Interviewer: What surface does this 94-residue minibinder cover on its target, a bacterial DUF721 domain-containing protein?

The target sequence is: MSFQTLKKTLLTSSLITKHGLRKQIEAAVVVEEAQKTLAKVCDDAVAERVRAHSVRAGILVYVTASSPAASEVRARAGEIVRHLAKVLGTTVVKTIIVRIS

The starting binder is: HNNLTIEELAEILKEHALEFLTQIHDLLIKLRERIEELKAEGSEEAKAEIAEIREYLKKVRMDYAIVKHYADKDDPKIAAKFEEIEAAFEALKQ

Predicted complex (target, then binder):
Amino acid sequence: MSFQTLKKTLLTSSLITKHGLRKQIEAAVVVEEAQKTLAKVCDDAVAERVRAHSVRAGILVYVTASSPAASEVRARAGEIVRHLAKVLGTTVVKTIIVRIS
Amino acid sequence: HNNLTIEELAEILKEHALEFLTQIHDLLIKLRERIEELKAEGSEEAKAEIAEIREYLKKVRMDYAIVKHYADKDDPKIAAKFEEIEAAFEALKQ
């Protein structure tokens, strides 16, 4: 069976690519995985104080009221990007911004 | 417009997660078989198709991540499918 025929068998891909939904649902999944990554790459204390907020155009935004937590996330940004690429199978997040609120 | 909302899509993914995961697993098995055929052929055209398949696997892994996100992770049939799919992806790295 050819590769082109095999590509047509995935019903999930058809549903996900419907009108505008693929970008929105991918962003939701990336943000949730980004939240989980804080506990793995940093620790639970950081994960409780920092919230994964949004992703757009390869830029992942974390938000926190804690300056020490923001510094920890910034220090580990490269590791977070690499972990997300591993989990998601592709490089979706290229840059991390941490906003203090 | 009468398109699905993201909430409605998420609900469909959750309710039918096992069916979607089964389709993903079956696809990965067939792609591995196709790669094995292409490796046996060994032509430049076969090598190019293997590269196309490996690029496409990135999209399949993202679709899997999406279904996994919404699936009921406490359902033992779902959890078993996660393990099967993870093993299938690992087998494709060869």

Designer: A mostly helical surface, where hydrophobic side chains lie among charged ones and meet two binder helices. All structures and outcomes here are computed, not measured, so real binding may differ. Each variant is built on the working design, the best so far, and its changes carry forward only if it does better.

Interviewer: Take N3T with H69R. Binder Asn3, in a loop, grazes target His19, while His69, on the binder's second helix, rests against target Val29 and Glu32. Is this variant predicted to retain less affinity than the start?

Designer: Yes, the prediction is that it retains less. Binder Thr3 has no stable contact, while Arg69 adds target Ala28 and a salt bridge to Glu32. Those gains don't explain the decline.

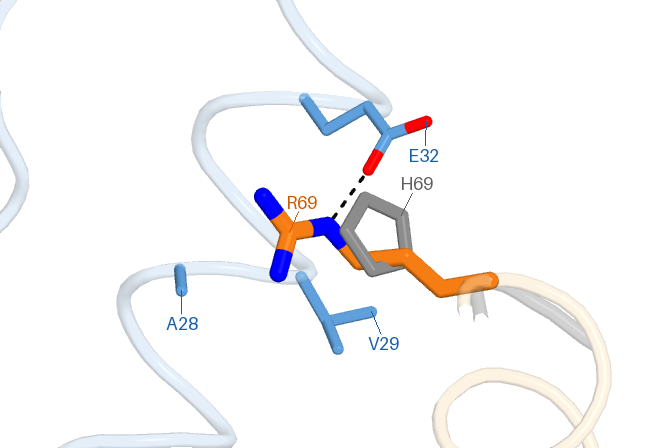
H69R, with the old side chain in gray, the new one in orange, and target Ala28, Val29 and Glu32 in blue. Here and below, any dashes link polar atoms that lie close in one sampled model; the text follows the consensus of the predictions, so the two can differ.

Interviewer: Binder Gln23 hydrogen-bonds to the backbone of target Leu11. Binder Asp63 touches target Leu10 and Ser13 and forms a salt bridge with Arg22. How is binding affected by Q23K with D63L?

Designer: Very negatively, in the prediction. The binder can no longer be placed reliably, so its new contacts are unknown. Leucine cannot form the salt bridge, which may matter, though either change could be responsible.

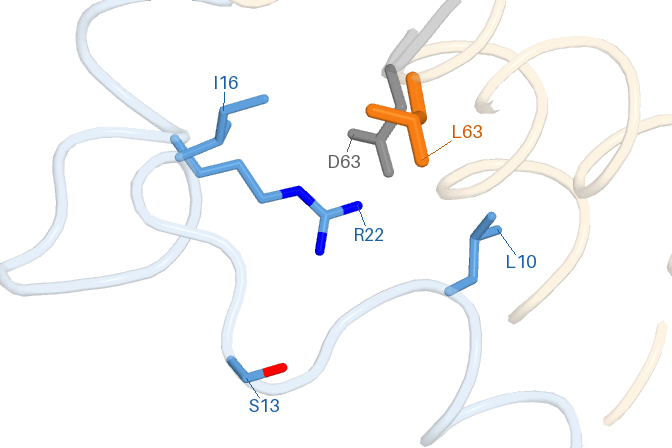
D63L beside target Leu10, Ser13, Ile16 and Arg22.

Interviewer: Binder Lys30 lies against target Leu6, and binder His69 against target Val29 and Glu32. Should K30V with H69Y bind worse than the working design?

Designer: Yes, it is expected to bind worse. Binder Tyr69 keeps the same partners, but Val30 hardly reaches target Leu6. Lysine's long hydrocarbon stem may supply packing that valine cannot.

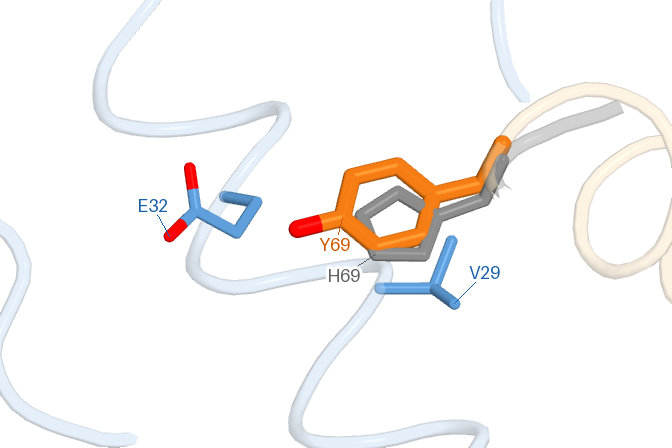
H69Y beside target Val29 and Glu32.

Interviewer: On the binder's second helix, Arg61 meets target Leu88 and Gly89, and Ile66 meets target Ile16, Ile25 and Val29. Does R61I with I66E improve binding, or is it a liability?

Designer: It's a large predicted liability, and no trustworthy arrangement of the complex emerges. Putting charged glutamate against a hydrophobic patch is the likelier cause, although the changes aren't separated.

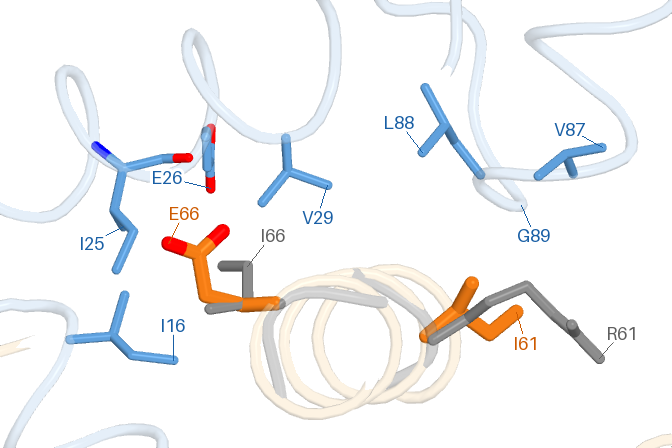
I66E and R61I laid onto the earlier design's pose, near target Ile16, Ile25, Val29, Leu88 and Gly89.

Interviewer: Ile6, on the binder's first helix, touches target Gln24 and Ile25, and binder Arg61 touches target Leu88 and Gly89. Does I6L with R61Q bind more tightly?

Designer: Yes, it is modelled to bind more tightly and becomes the working design. Binder Leu6 rests on target Ile25, and binder Gln61 on the target loop at Gly89 and Thr90. A shorter, neutral side chain may suit that loop, but neither change can take sole credit.

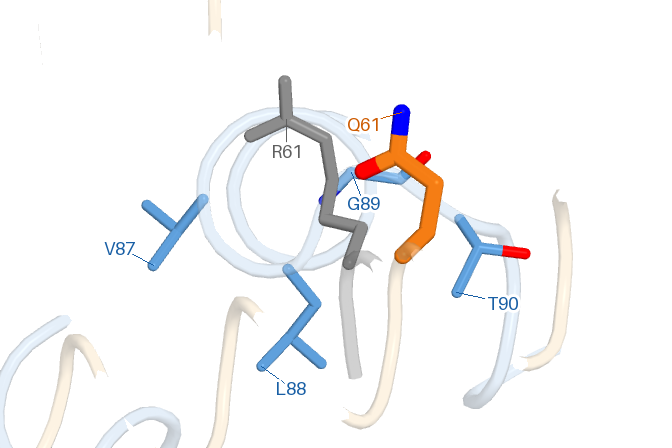
R61Q beside target Val87, Leu88, Gly89 and Thr90.

Interviewer: Binder Phe20 covers target Leu11 and Thr12, and binder Tyr70 covers target Ile25 and Val29. What is the predicted consequence of F20G with Y70F?

Designer: Decline, and a steep one. Binder Gly20 only brushes target Thr12, and binder Phe70 keeps target Ile25 alone. Glycine removes a broad packing surface and tends to destabilize helices, so it plausibly contributes.

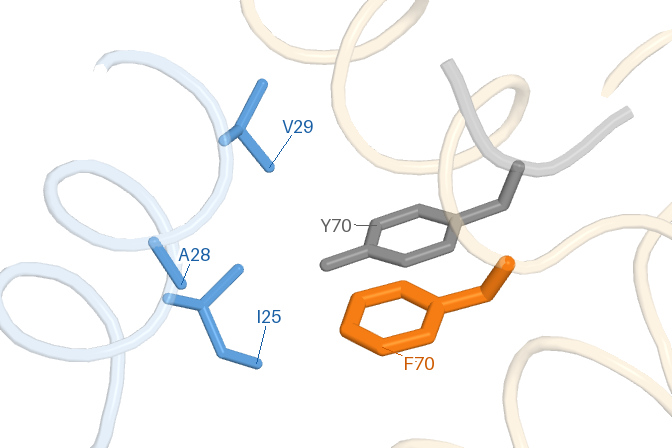
Y70F beside target Ile25, Ala28 and Val29.

Interviewer: The binder's loop residue Leu4 touches target His19, while binder Leu13 skims target Thr12 and Ile25. Does L4I with L13I retain less affinity than the working design?

Designer: No, it is predicted to hold more, and both changes carry forward. Binder Ile4 reaches target Leu21 as well as His19, while binder Ile13 only grazes target Ile25. Isoleucine's different branching may fit the loop more snugly against the target.

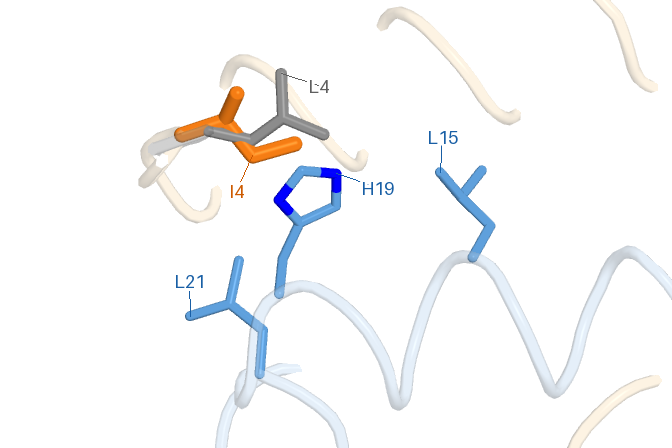
L4I beside target Leu15, His19 and Leu21.

Interviewer: Binder Leu6 now contacts target Gln24 and Ile25, and binder Leu9 sits among target Leu15, Leu21 and Ile25. How is binding affected by L6M with L9M?

Designer: Negatively, as computed. Binder Met6 adds target Leu21 and binder Met9 adds target Ile16 and His19, but binder Met62 and Ile66 lose target Val29. The longer side chains may unsettle the other helix.

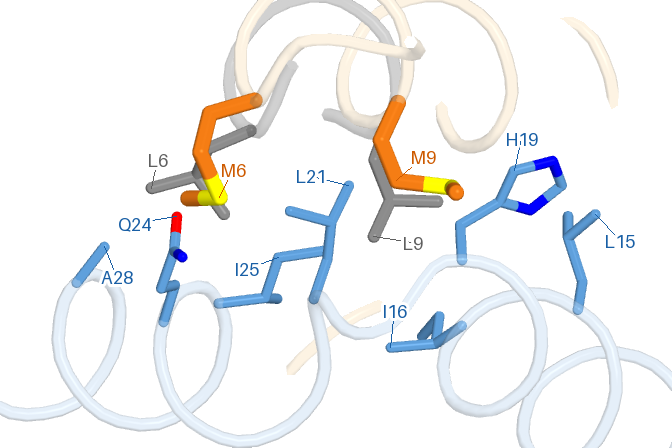
L9M and L6M beside target Leu15, Ile16, His19, Leu21, Gln24 and Ile25.

Interviewer: Binder Ile4 meets target His19 and Leu21, and binder Phe20 meets target Thr12 and Leu15. Should I4T with F20S bind worse?

Designer: Yes, the expectation is worse than the working design. Binder Thr4 keeps only target His19, and binder Ser20 hydrogen-bonds to target Thr12. That bond apparently cannot repay the hydrophobic packing lost across the two positions.

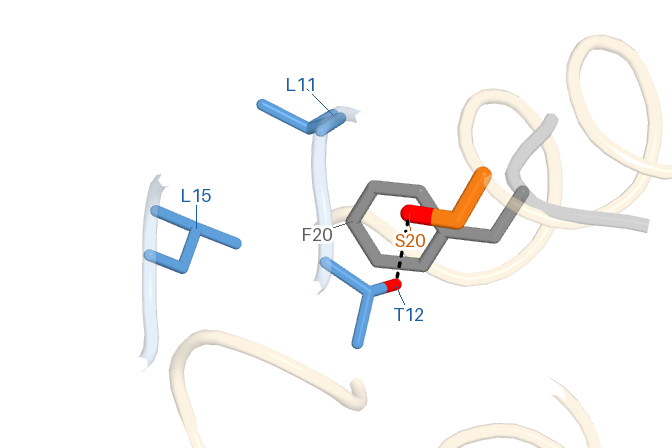
F20S beside target Leu11, Thr12 and Leu15.

Interviewer: Binder Leu6 lies on target Gln24 and Ile25, and binder Ile66 on target Ile25, Glu26 and Val29. Is L6N with I66V an improvement or a liability?

Designer: It's a serious liability in the prediction. Both keep their partners, and binder Asn6 adds a hydrogen bond to target Gln24, yet binder Leu9, Phe20 and Met62 each lose some packing. Less hydrophobic bulk around target Ile25 may loosen the wider interface.

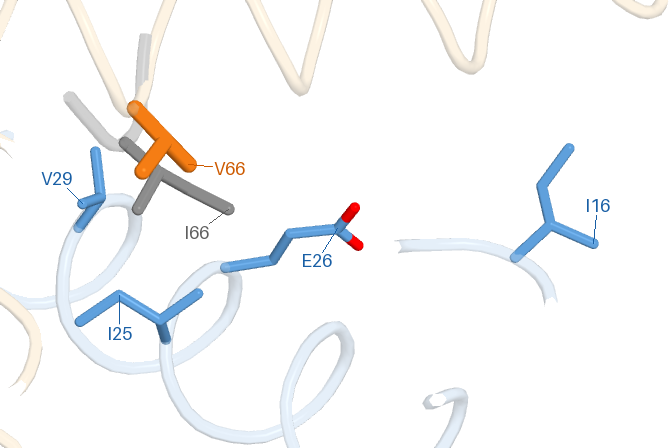
I66V beside target Ile16, Ile25, Glu26 and Val29.

Interviewer: Binder Ile4 contacts target His19 and Leu21, while binder Arg34 lightly brushes target Met1, Ser2, Phe3 and Leu6. Does I4Y with R34W bind more tightly?

Designer: No, modelled binding is much weaker. Binder Tyr4 trades target Leu21 for Leu15, and binder Trp34 settles on target Met1 and Ser2. Binder Leu6, Phe20 and Leu31 shed contacts, suggesting that the bulky rings displace existing packing.

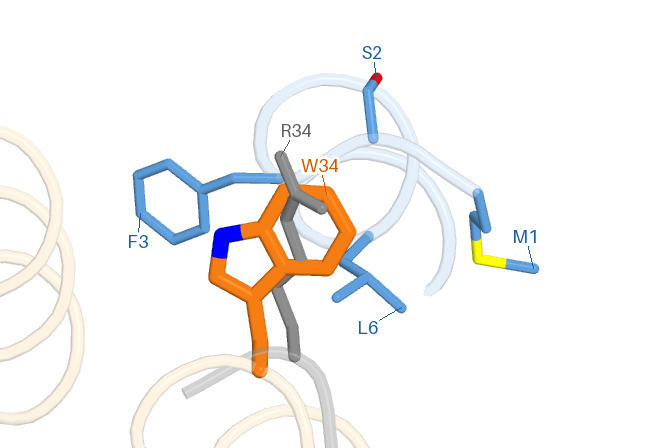
R34W beside target Met1, Ser2, Phe3 and Leu6.

Interviewer: Binder Leu9 touches target Leu15, Leu21 and Ile25, and binder Ile53 touches target Phe3. What verdict describes the predicted effect of L9V with I53N?

Designer: Decline. The shorter binder Val9 misses target Leu15. Binder Asn53 still meets target Phe3, but a polar amide is probably a poorer partner for that ring.

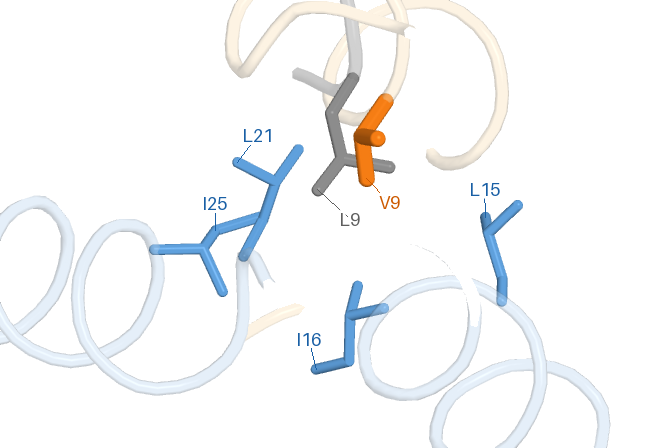
L9V beside target Leu15, Ile16, Leu21 and Ile25.

Interviewer: Binder Leu6 rests against target Gln24 and Ile25, while binder Ile24 scarcely reaches target Leu10 and Thr12. Does L6K with I24L retain less affinity?

Designer: Yes, far less is predicted. Binder Lys6 keeps only target Ile25, binder Leu24 grazes target Leu10, and binder Leu9 and Phe20 both lose target Leu15. A charge beside this hydrophobic patch may disturb how the first helix sits.

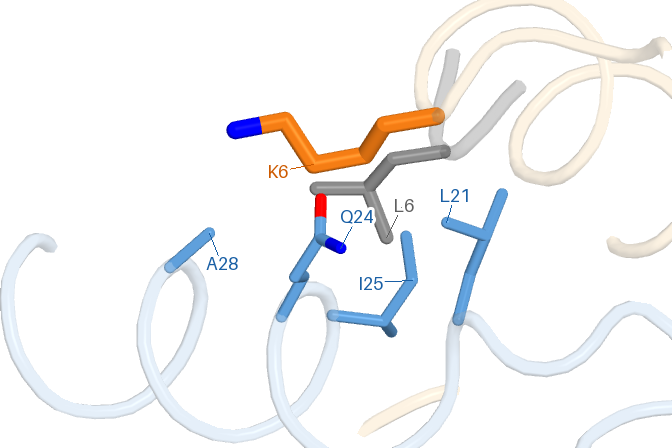
L6K beside target Leu21, Gln24, Ile25 and Ala28.

Interviewer: Binder Arg34 skims the start of the target chain, and binder Ile66 contacts target Ile25, Glu26 and Val29. How is binding affected by R34V with I66L?

Designer: Negatively, by the prediction. Binder Val34 remains marginal, and Leu66 gains target Ile16. However, binder Leu9 loses target Leu15 and binder Met62 loses target Val29, so shape may matter at position 66 as well as hydrophobicity.

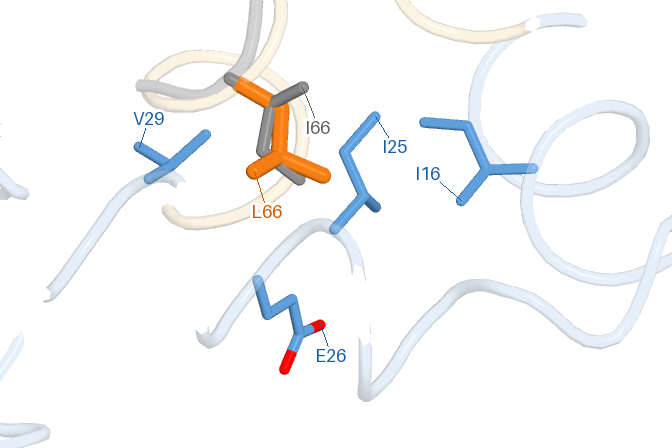
I66L beside target Ile16, Ile25, Glu26 and Val29.

Interviewer: On the binder's second helix, Lys58 just reaches target Thr90, and Lys59 lies against target Arg22, which is also positive. Should K58I with K59Q bind worse?

Designer: No, it is expected to bind better, and it becomes the working design. Binder Ile58 still only grazes target Thr90. Binder Gln59 keeps the contact with target Arg22 without the charge, so relief of repulsion is a plausible reason, though that change isn't tested alone.

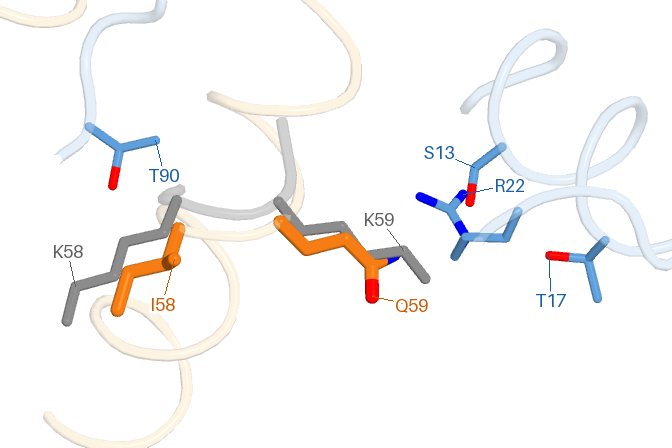
K59Q and K58I beside target Ser13, Thr17, Arg22 and Thr90.

Interviewer: The binder's loop residue Thr5 brushes target Leu21, and binder Leu6 sits on target Ile25. Does T5V with L6F improve binding, or is it a liability?

Designer: It's a major predicted liability. Binder Val5 stays peripheral and Phe6 adds target Ala28, but binder Phe20 loses target Leu15 and binder Gln23 loses its packing against target Leu11. The larger ring may shift the first helix.

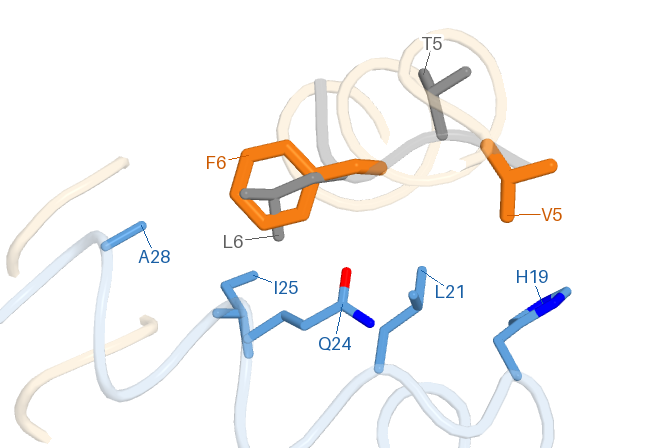
L6F and T5V beside target Leu21, Gln24, Ile25 and Ala28.

Interviewer: Which design is best overall?

Designer: The one carrying L4I, I6L, L13I, K58I, K59Q and R61Q. It is predicted to bind far better than the start, with a confidently modelled interface.

Its sequence is: HNNITLEELAEIIKEHALEFLTQIHDLLIKLRERIEELKAEGSEEAKAEIAEIREYLIQVQMDYAIVKHYADKDDPKIAAKFEEIEAAFEALKQ

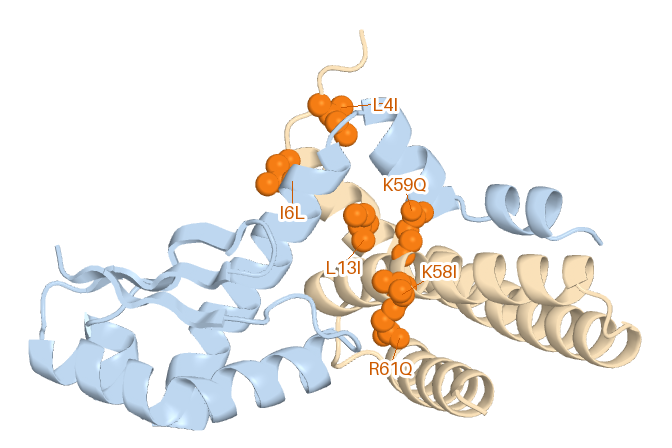
The whole final complex, with the target pale blue, the binder pale orange, and side chains that differ from the start as orange spheres.

Interviewer: What does this target want from a binder?

Designer: The predictions favor closely fitted hydrophobic side chains, though paired changes make each position's preference an inference. Binder Ile4, Leu6, Leu9 and Ile66 provide medium-sized aliphatic groups for target Leu15, His19, Leu21, Ile25 and Val29, helped by binder Tyr70. Binder Phe20 spreads a ring over target Leu11, Thr12 and Leu15. Binder Leu27, Lys30, Leu31, Ile53 and Tyr56 cover the patch around target Phe3 and Leu6.

Among polar contacts, the favored design offers target Arg22 an acid at binder position 63 and a neutral neighbor at 59. Binder Gln23 hydrogen-bonds to the backbone of target Leu11, binder His69 bonds to target Glu32 and Glu33, and binder Gln61 meets the target loop at Gly89 and Thr90.

The predictions argue against polar or bulky replacements at binder positions 4 and 6, shrinking 9 or 20, and replacing Asp63, Ile66 or His69. An added contact is no assurance of better predicted binding, especially when packing is lost elsewhere.